Design review of a minibinder against ribosomal silencing factor RsfS

The target was ribosomal silencing factor RsfS from Planctomycetota.

Target sequence: MTSTKIYDETTYQQELVLQQQDSLKNACHCARLAEEFRCKDVVLLDLTKITPIADYFVIATATNLRQTAALIEEVRGIFKKRYQALPALEGGESQSWMLQDFGTVILHVFVAEARELYDLEGLWSDAPRLDWKKLLSSGAVQIS

Starting binder sequence: MDFPEAFLGLLIRKLDRMDHLSDEEKAEIIEEELEKFKKAGNDGKPEEMKEFLEEFEERSEEKKRQ

Co-folded model of the target and the binder:
Amino acid sequence: MTSTKIYDETTYQQELVLQQQDSLKNACHCARLAEEFRCKDVVLLDLTKITPIADYFVIATATNLRQTAALIEEVRGIFKKRYQALPALEGGESQSWMLQDFGTVILHVFVAEARELYDLEGLWSDAPRLDWKKLLSSGAVQIS
Amino acid sequence: MDFPEAFLGLLIRKLDRMDHLSDEEKAEIIEEELEKFKKAGNDGKPEEMKEFLEEFEERSEEKKRQ
């Protein structure tokens, strides 16, 4: 059975561009917050030309996942307002990893050993790394 | 649950909601992600993911016969 829902391609392309611009701002905001909440080695991966699953991964190292509770709540509050949906959270029973899916941005937080073991950056080695600090400091991305 | 299992489950759920992608495109993306984890030595599959992949493959086979 074919769907009766037909996308206007012009409108769809315009929505994708707006979504990606918001996504980069959101990803840089998330990365800055991760650093402010004392995560280390915060990396921003650009997936926009590789997969439709997400626009950006933010990957960070935490000393322990308890230190990430405030980060999780702060990021959740910001993105809940924009997407009017609860983010998906995985790893609640884990002592070593967590992820939080905000639609177009996925936050990954690992303790150091888990980050090395799972090597998400290696799995996505074809994704460009963006210098989120430079994007913010140069004014190319503004978080408001 | 370990991270690769949870991550792949999340990806499958996100793809399932993307109406602008065909079932074949979704299956290709899932297989690419599975290949990454297999290459890295994280080759266990959760039962949910195994069942989902079998469903996707079955639907793809049926569409090719039509």

All structures and binding outcomes described here were computational predictions, not measurements.

The first candidate, F3D+K36I, was predicted to bind worse than the starting design, which remained the parent. In helix 1, the binder's Phe3 had rested among the target's Trp97, His108, Phe110, Tyr118 and Leu120, while Lys36 in helix 2 had leaned on target Leu123. The candidate could not be placed reliably, so its contacts were unknown. A small, charged aspartate would plausibly suit that aromatic patch poorly, though neither swap was tested alone.

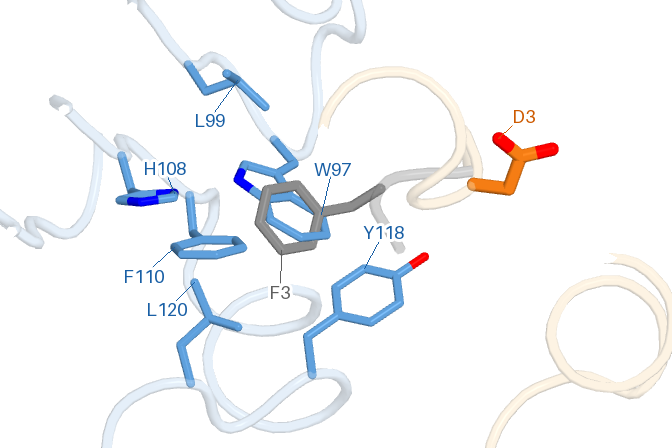
F3D near target Trp97, His108, Phe110, Tyr118 and Leu120, with the old side chain gray, the new one orange and target residues blue. In every panel, a dashed line is a polar contact in that particular model; the text counts only contacts that most of the models share.

L10R+K14R+H20Q+L21G was expected to be a far weaker binder and was dropped. In the parent, Leu10 lay against target Leu99 and Asp101, and Lys14 formed a salt bridge with that aspartate while hydrogen bonding to the backbone of target Ile53 and Gly103. In the following binder loop, Leu21 touched target Pro52 and His20 had no lasting contact. No dependable binding mode emerged. Arginine may have fitted the lysine's site badly, and glycine left no side chain to cover the proline.

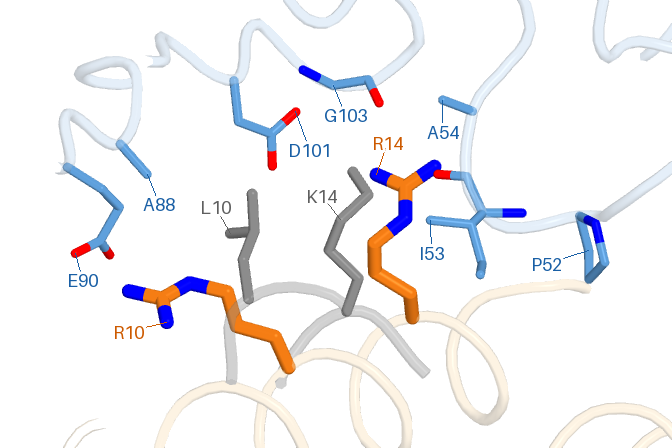
K14R and L10R, overlaid on the parent's pose, near target Ile53, Glu90, Asp101 and Gly103.

F7M+L11K+L21F was inferior by the score, again with an uncertain placement. The binder's Phe7, Leu11 and Leu21 had met target Phe57 and His108, Ile53, and Pro52, respectively. Removing an aromatic ring and setting a charge beside an isoleucine were both plausible costs. The parent was retained.

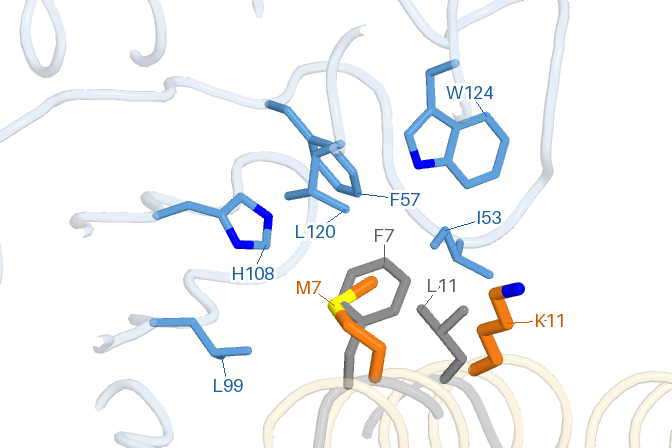
F7M and L11K with target Ile53, Phe57, His108 and Trp124.

D2I+P4N was predicted to bind far worse and was discarded. Near the binder's N-terminus, Asp2 had grazed target Trp97 and Tyr118, and Pro4 had rested on that tyrosine. The new geometry was unresolved, and such modest contacts hardly explained so large a loss. Aspartate and proline often favor the start of a helix, so helix 1 itself may have been disturbed.

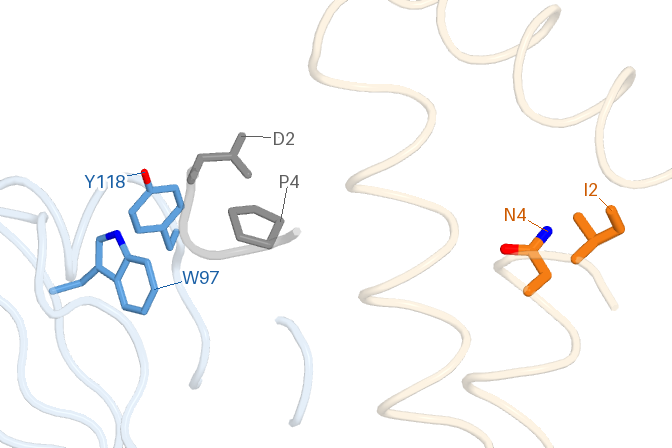
D2I and P4N, overlaid on the parent's pose, beside target Trp97 and Tyr118.

K36R+N42L was predicted to stabilize the complex and became the parent. Where the binder's Lys36 had only leaned on target Leu123, Arg36 hydrogen bonded to that residue's backbone, lay against target Trp124 and formed a salt bridge with target Asp126. Arginine's flat, charged tip is well suited to combining such interactions. In a binder loop, Leu42 also reached target Tyr118, which Asn42 had not steadily done, so either swap could have contributed.

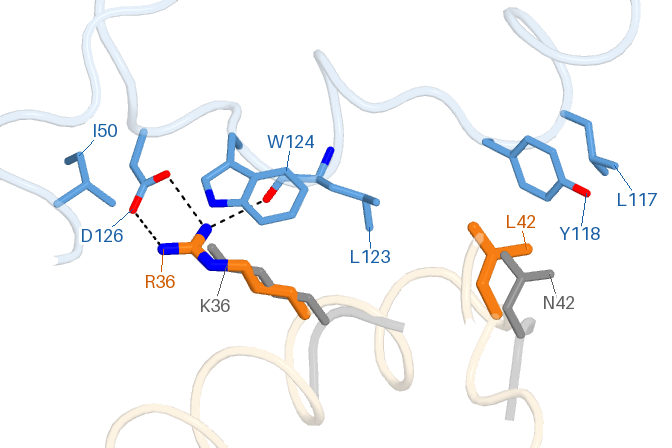
K36R and N42L with target Tyr118, Leu123, Trp124 and Asp126.

P4Y+M18A+A27K+E62A was predicted to be tolerated, with essentially no change, and the parent stayed. The binder's Tyr4 kept the proline's contact with target Tyr118 and added a hydrogen bond to its backbone, and Leu10 reached target Ile106. However, the binder's Leu42 left that tyrosine, and Ala18 gave up the methionine's contacts with target Pro52 and Ile53. Binder positions 27 and 62 stayed clear of the target. Gains and losses may have cancelled.

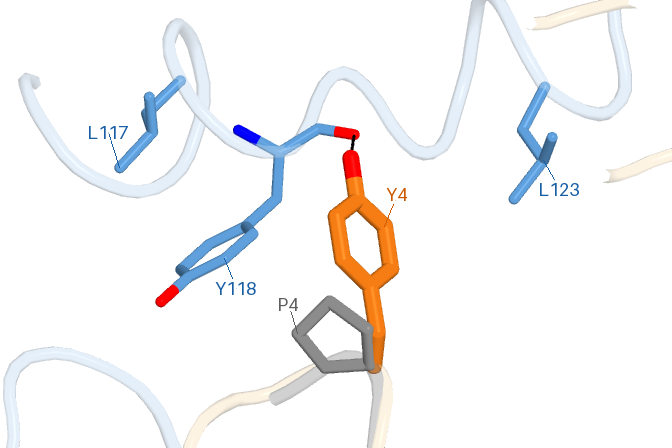
P4Y beside target Leu117, Tyr118 and Leu123.

A weaker binder was expected from L10R+R36Y, which was not kept. The binder's Arg10 retained the leucine's neighbors, touched target Glu90 and paired with target Asp101. Its Tyr36 still bonded to the backbone of target Leu123 and added hydrogen bonds to target Asp119, but lacked the arginine's contacts with target Trp124 and Asp126. The binder's Phe7 also shifted from target His108 and Trp124 to Leu120. The new polar contacts apparently did not make up for those lost.

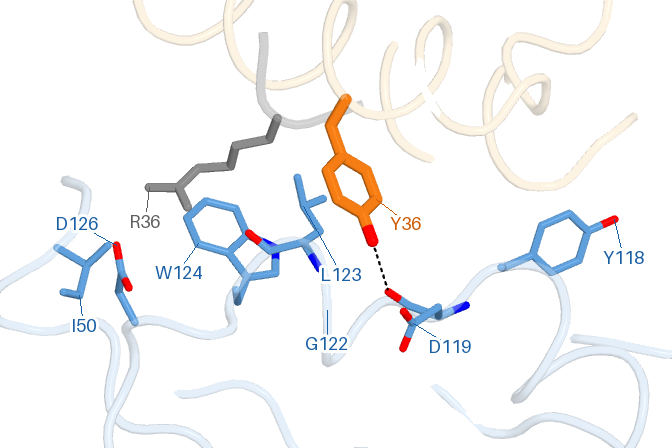
R36Y among target Asp119, Gly122, Leu123, Trp124 and Asp126.

P4Y+L11V+I29V was superior by the score, and all three swaps were carried forward. The binder's Tyr4 again bonded to the backbone of target Tyr118, with Leu42 losing its contact there and Asp2 gaining one. Val11 in helix 1 kept the leucine's contact with target Ile53, while Val29 in helix 2 reached both target Pro52 and Ile53, where isoleucine had met only the proline. Since P4Y had also appeared in a neutral candidate, the smaller valines or the retained Met18 of the binder may have made the difference.

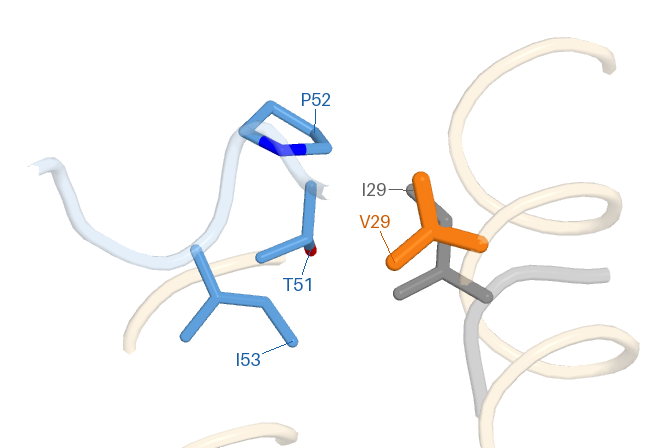
I29V next to target Thr51, Pro52 and Ile53.

D2N+A27K+V29T+F37A was predicted to be damaging and was set aside. The binder's Asn2 only brushed target Tyr118, and Lys27 stayed off the interface. Its Thr29 kept the valine's contacts but brought a hydroxyl to a nonpolar surface. In helix 2, Ala37 lost the phenylalanine's hold on target Leu123, although nearby Ala40 moved in. The binder's Leu10 and Lys14 also left target Ile106, suggesting looser nonpolar packing overall.

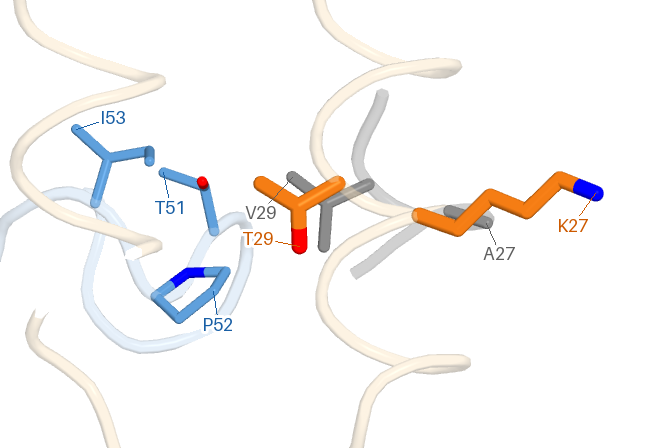
V29T and A27K, shown with target Thr51, Pro52 and Ile53.

Predicted binding improved with G9R+D16E+E33I+P46A, which became the new parent. Only binder position 33, in helix 2, touched the target: glutamate had lain against target Ile53 and Trp124, and isoleucine kept just the tryptophan. The binder's Tyr4 gained target Leu123 and Lys14 regained its bond to the backbone of target Ile53, while its Phe3, Leu10 and Val29 each lost some packing. Removing a charge from a nonpolar spot may have helped, as may the more helix-friendly residues at binder positions 9, 16 and 46.

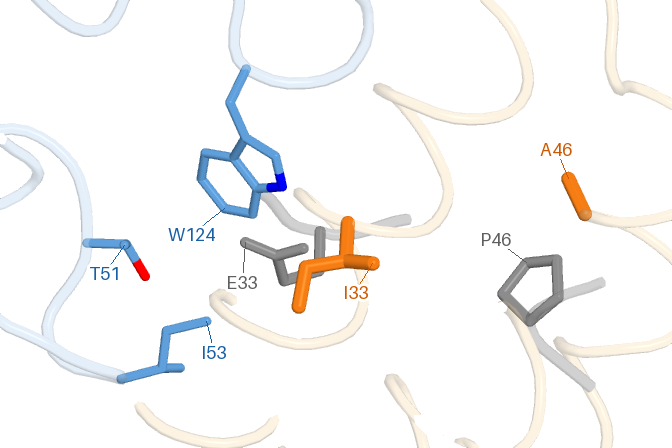
E33I and P46A, shown with target Thr51, Ile53 and Trp124.

Y4W+M18A+V29T+K64A was predicted to destabilize the complex, so the parent stood. The binder's Trp4 extended to target Leu120 but lost the tyrosine's hydrogen bond to the backbone of target Tyr118. Its Ala18 no longer reached target Ile53, Thr29 still met target Pro52, and position 64 remained out of contact. The binder's Lys14 also lost its bond to the backbone of target Ile53. Added packing seemed not to compensate for the missing hydrogen bonds.

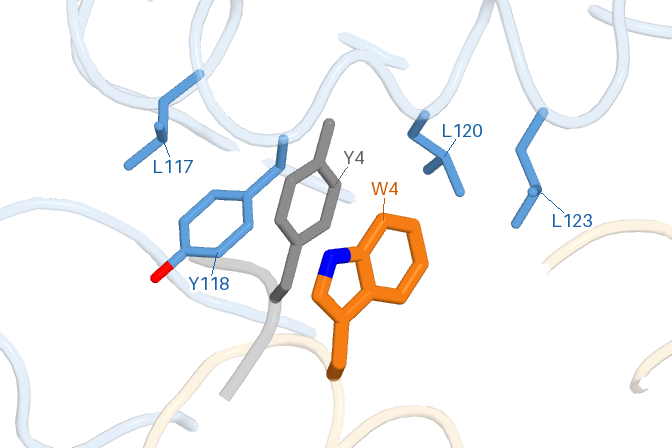
Y4W with target Leu117, Tyr118, Leu120 and Leu123.

D2N+E58R+K63R was inferior by the score and was dropped. The binder's Asp2 had rested on target Tyr118, whereas Asn2 merely skimmed it and target Trp97. The helix 3 swaps made no lasting target contact, leaving the loosened N-terminus as the only visible change at the interface.

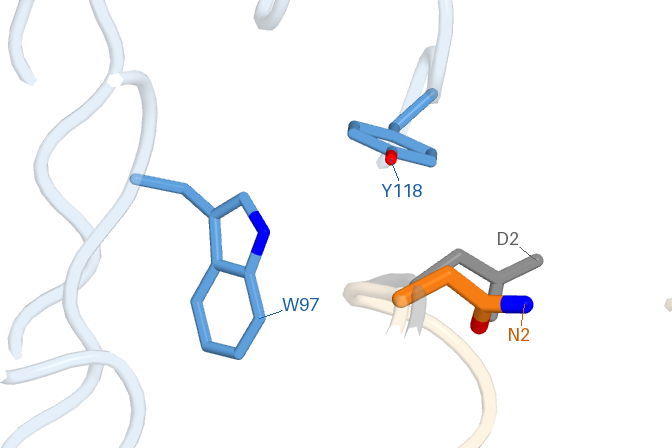
D2N beside target Trp97 and Tyr118.

D2N+G44E+K64R was likewise predicted to bind worse and was not adopted. The binder's Asn2 again drew back from target Tyr118, and its Phe3 lost target Leu99. Neither helix 3 position engaged the target before or after, so any effect from them was presumably indirect.

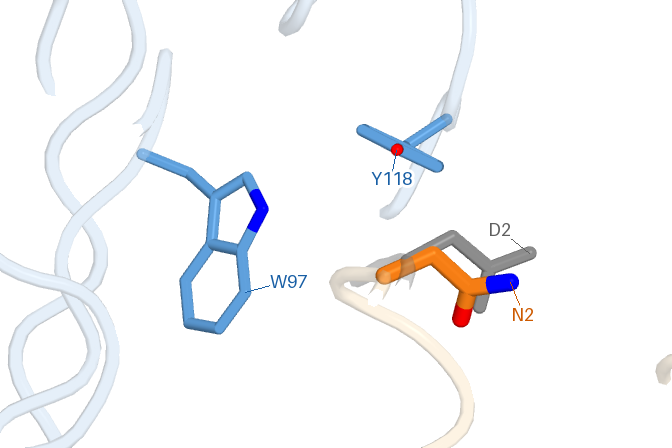
D2N shown with the target's Trp97 and Tyr118.

Y4F+M18I+F37I was expected to be a far weaker binder than the parent, which stayed. The binder's Phe4 still lay against target Tyr118 and Leu123, but without a hydroxyl it lost the backbone hydrogen bond, and Asp2 slipped off the target tyrosine. Its Ile18 met target Pro52 instead of Ile53, while Ile37 still touched target Leu123. The missing bond was a plausible cost, though the branched replacements could have shared responsibility.

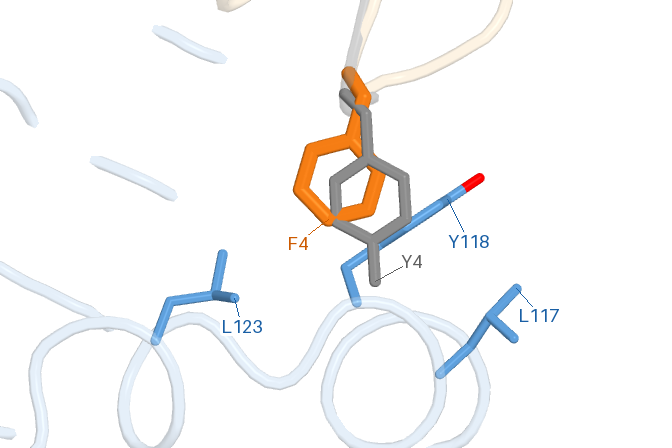
Y4F next to target Leu117, Tyr118 and Leu123.

D2N+F52L was predicted to bind worse and was rejected. This time the binder's Asn2 stayed against target Tyr118, and its position 52, in helix 3, had no steady target contact with either side chain. The contacts did not explain the loss.

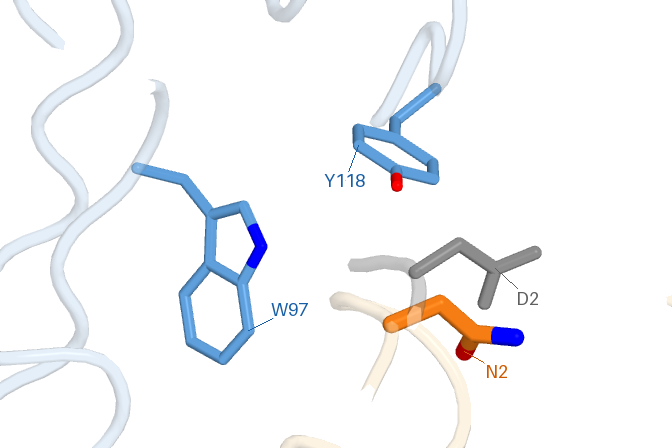
D2N near target Trp97 and Tyr118.

The pair D2N+G44E was also inferior by the score, leaving the parent in place. The binder's Asn2 kept target Tyr118 and Glu44 made no contact, but its Ile33 came away from target Trp124. Every candidate containing D2N had fared worse, with or without the tyrosine contact. This suggested that the aspartate's charge mattered, perhaps by stabilizing the start of helix 1, although the swap was never isolated.

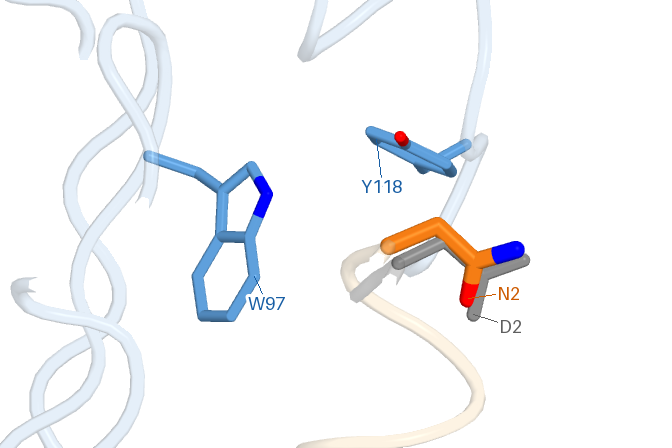
D2N alongside target Trp97 and Tyr118.

L10E+M18I+R36I was predicted to destabilize the complex and was not carried forward. The binder's Glu10 kept the leucine's contacts but placed a negative charge near target Glu90 and Asp101. Its Ile36 touched target Leu123 and Trp124 without the arginine's hydrogen bond or salt bridge, and Ile18 lost target Ile53. Repulsion and lost polar anchoring probably outweighed new contacts from the binder's Phe3 to target His108 and from its Arg17 to target Tyr12 and Gln13.

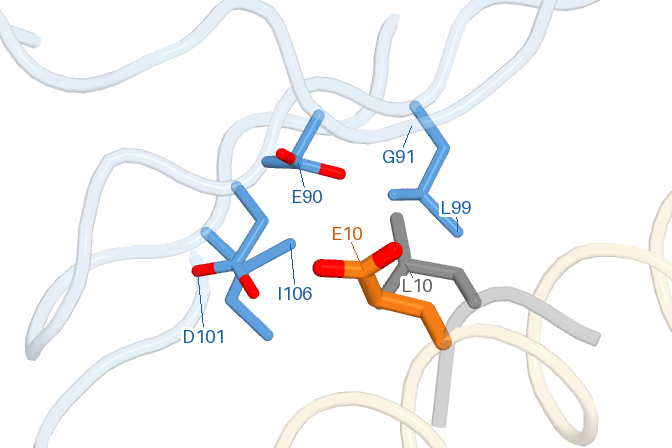
L10E among target Glu90, Leu99, Asp101 and Ile106.

M1F+F3M+E32I was expected to be a weaker binder, and the parent was kept. The binder's Met3 preserved most of the phenylalanine's contacts and made a backbone hydrogen bond to target Tyr118, but no longer reached target Leu120. Like the methionine before it, the binder's Phe1 only grazed target Trp97, and Ile32 lost the glutamate's faint contact with target Ile50. A flexible chain at position 3 may have filled the aromatic patch less well than a ring.

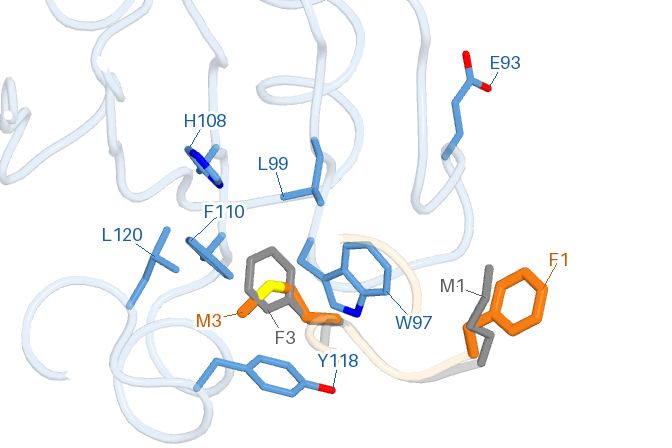
F3M and M1F with target Trp97, Leu99, Phe110, Tyr118 and Leu120.

D2N+F7Y+M18A+F37A was predicted to be severely damaging and was discarded. The binder's Tyr7 kept target Phe57 and hydrogen bonded to target Trp124, but traded target His108 for Leu120. Its Asn2 left target Tyr118, Ala18 left target Ile53, Ala37 scarcely reached target Leu123, and Tyr4 lost that leucine too. The new hydrogen bond apparently could not offset such widespread loss of packing.

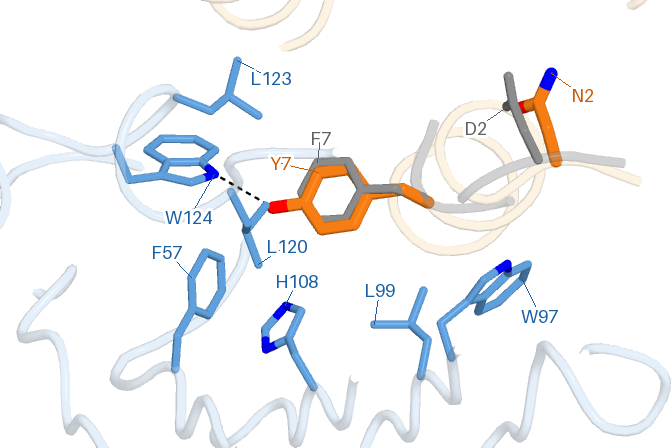
F7Y and D2N with target Phe57, Trp97, His108, Leu120 and Trp124.

The best design overall was the parent produced by G9R+D16E+E33I+P46A, which also carried K36R+N42L and P4Y+L11V+I29V. It was predicted to bind far better than the starting design, and its interface was modelled with confidence.

Final binder sequence: MDFYEAFLRLVIRKLERMDHLSDEEKAEVIEEILERFKKAGLDGKAEEMKEFLEEFEERSEEKKRQ

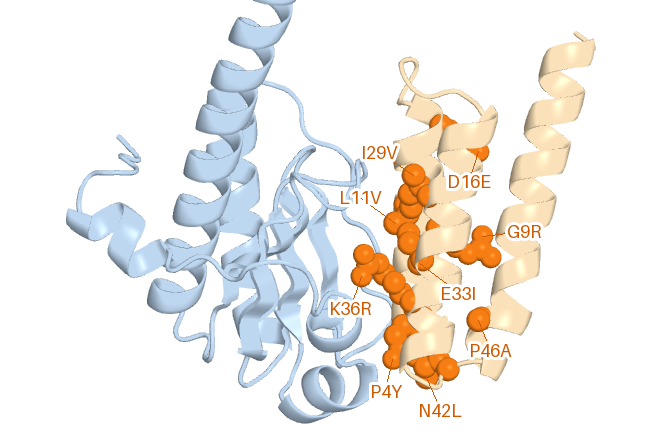
The whole final complex, with the target pale blue, the binder pale orange and side chains that differ from the start as orange spheres.

The predictions favored a nonpolar interface built from binder helices 1 and 2, with polar anchors around it, though swaps always came in groups and individual preferences remained inferences. Phenylalanine suited binder position 3, against target Trp97, Leu99, Phe110, Tyr118 and Leu120, and position 7, against target Phe57, His108 and Trp124. Target Pro52 and Ile53 were covered by the binder's aliphatic Val11, Met18, Leu21 and Val29, target Leu123 and Trp124 by its Phe37 and Ile33, and target Leu99 by its Leu10.

The favored polar anchors were the binder's Tyr4, bonding to the backbone of target Tyr118, and Arg36, bonding to the backbone of target Leu123 and pairing with target Asp126. The binder's Arg13, Lys14 and Arg17 supplied positive charge for target Glu90 and Asp101, with the lysine also holding the backbone of target Ile53 and Gly103. The predictions argued against replacing the binder's Asp2, putting either charge at position 10, changing Phe3 or Phe7, shrinking Phe37, making position 29 polar, or giving up the hydrogen bonding of Tyr4 and the charge of Arg36.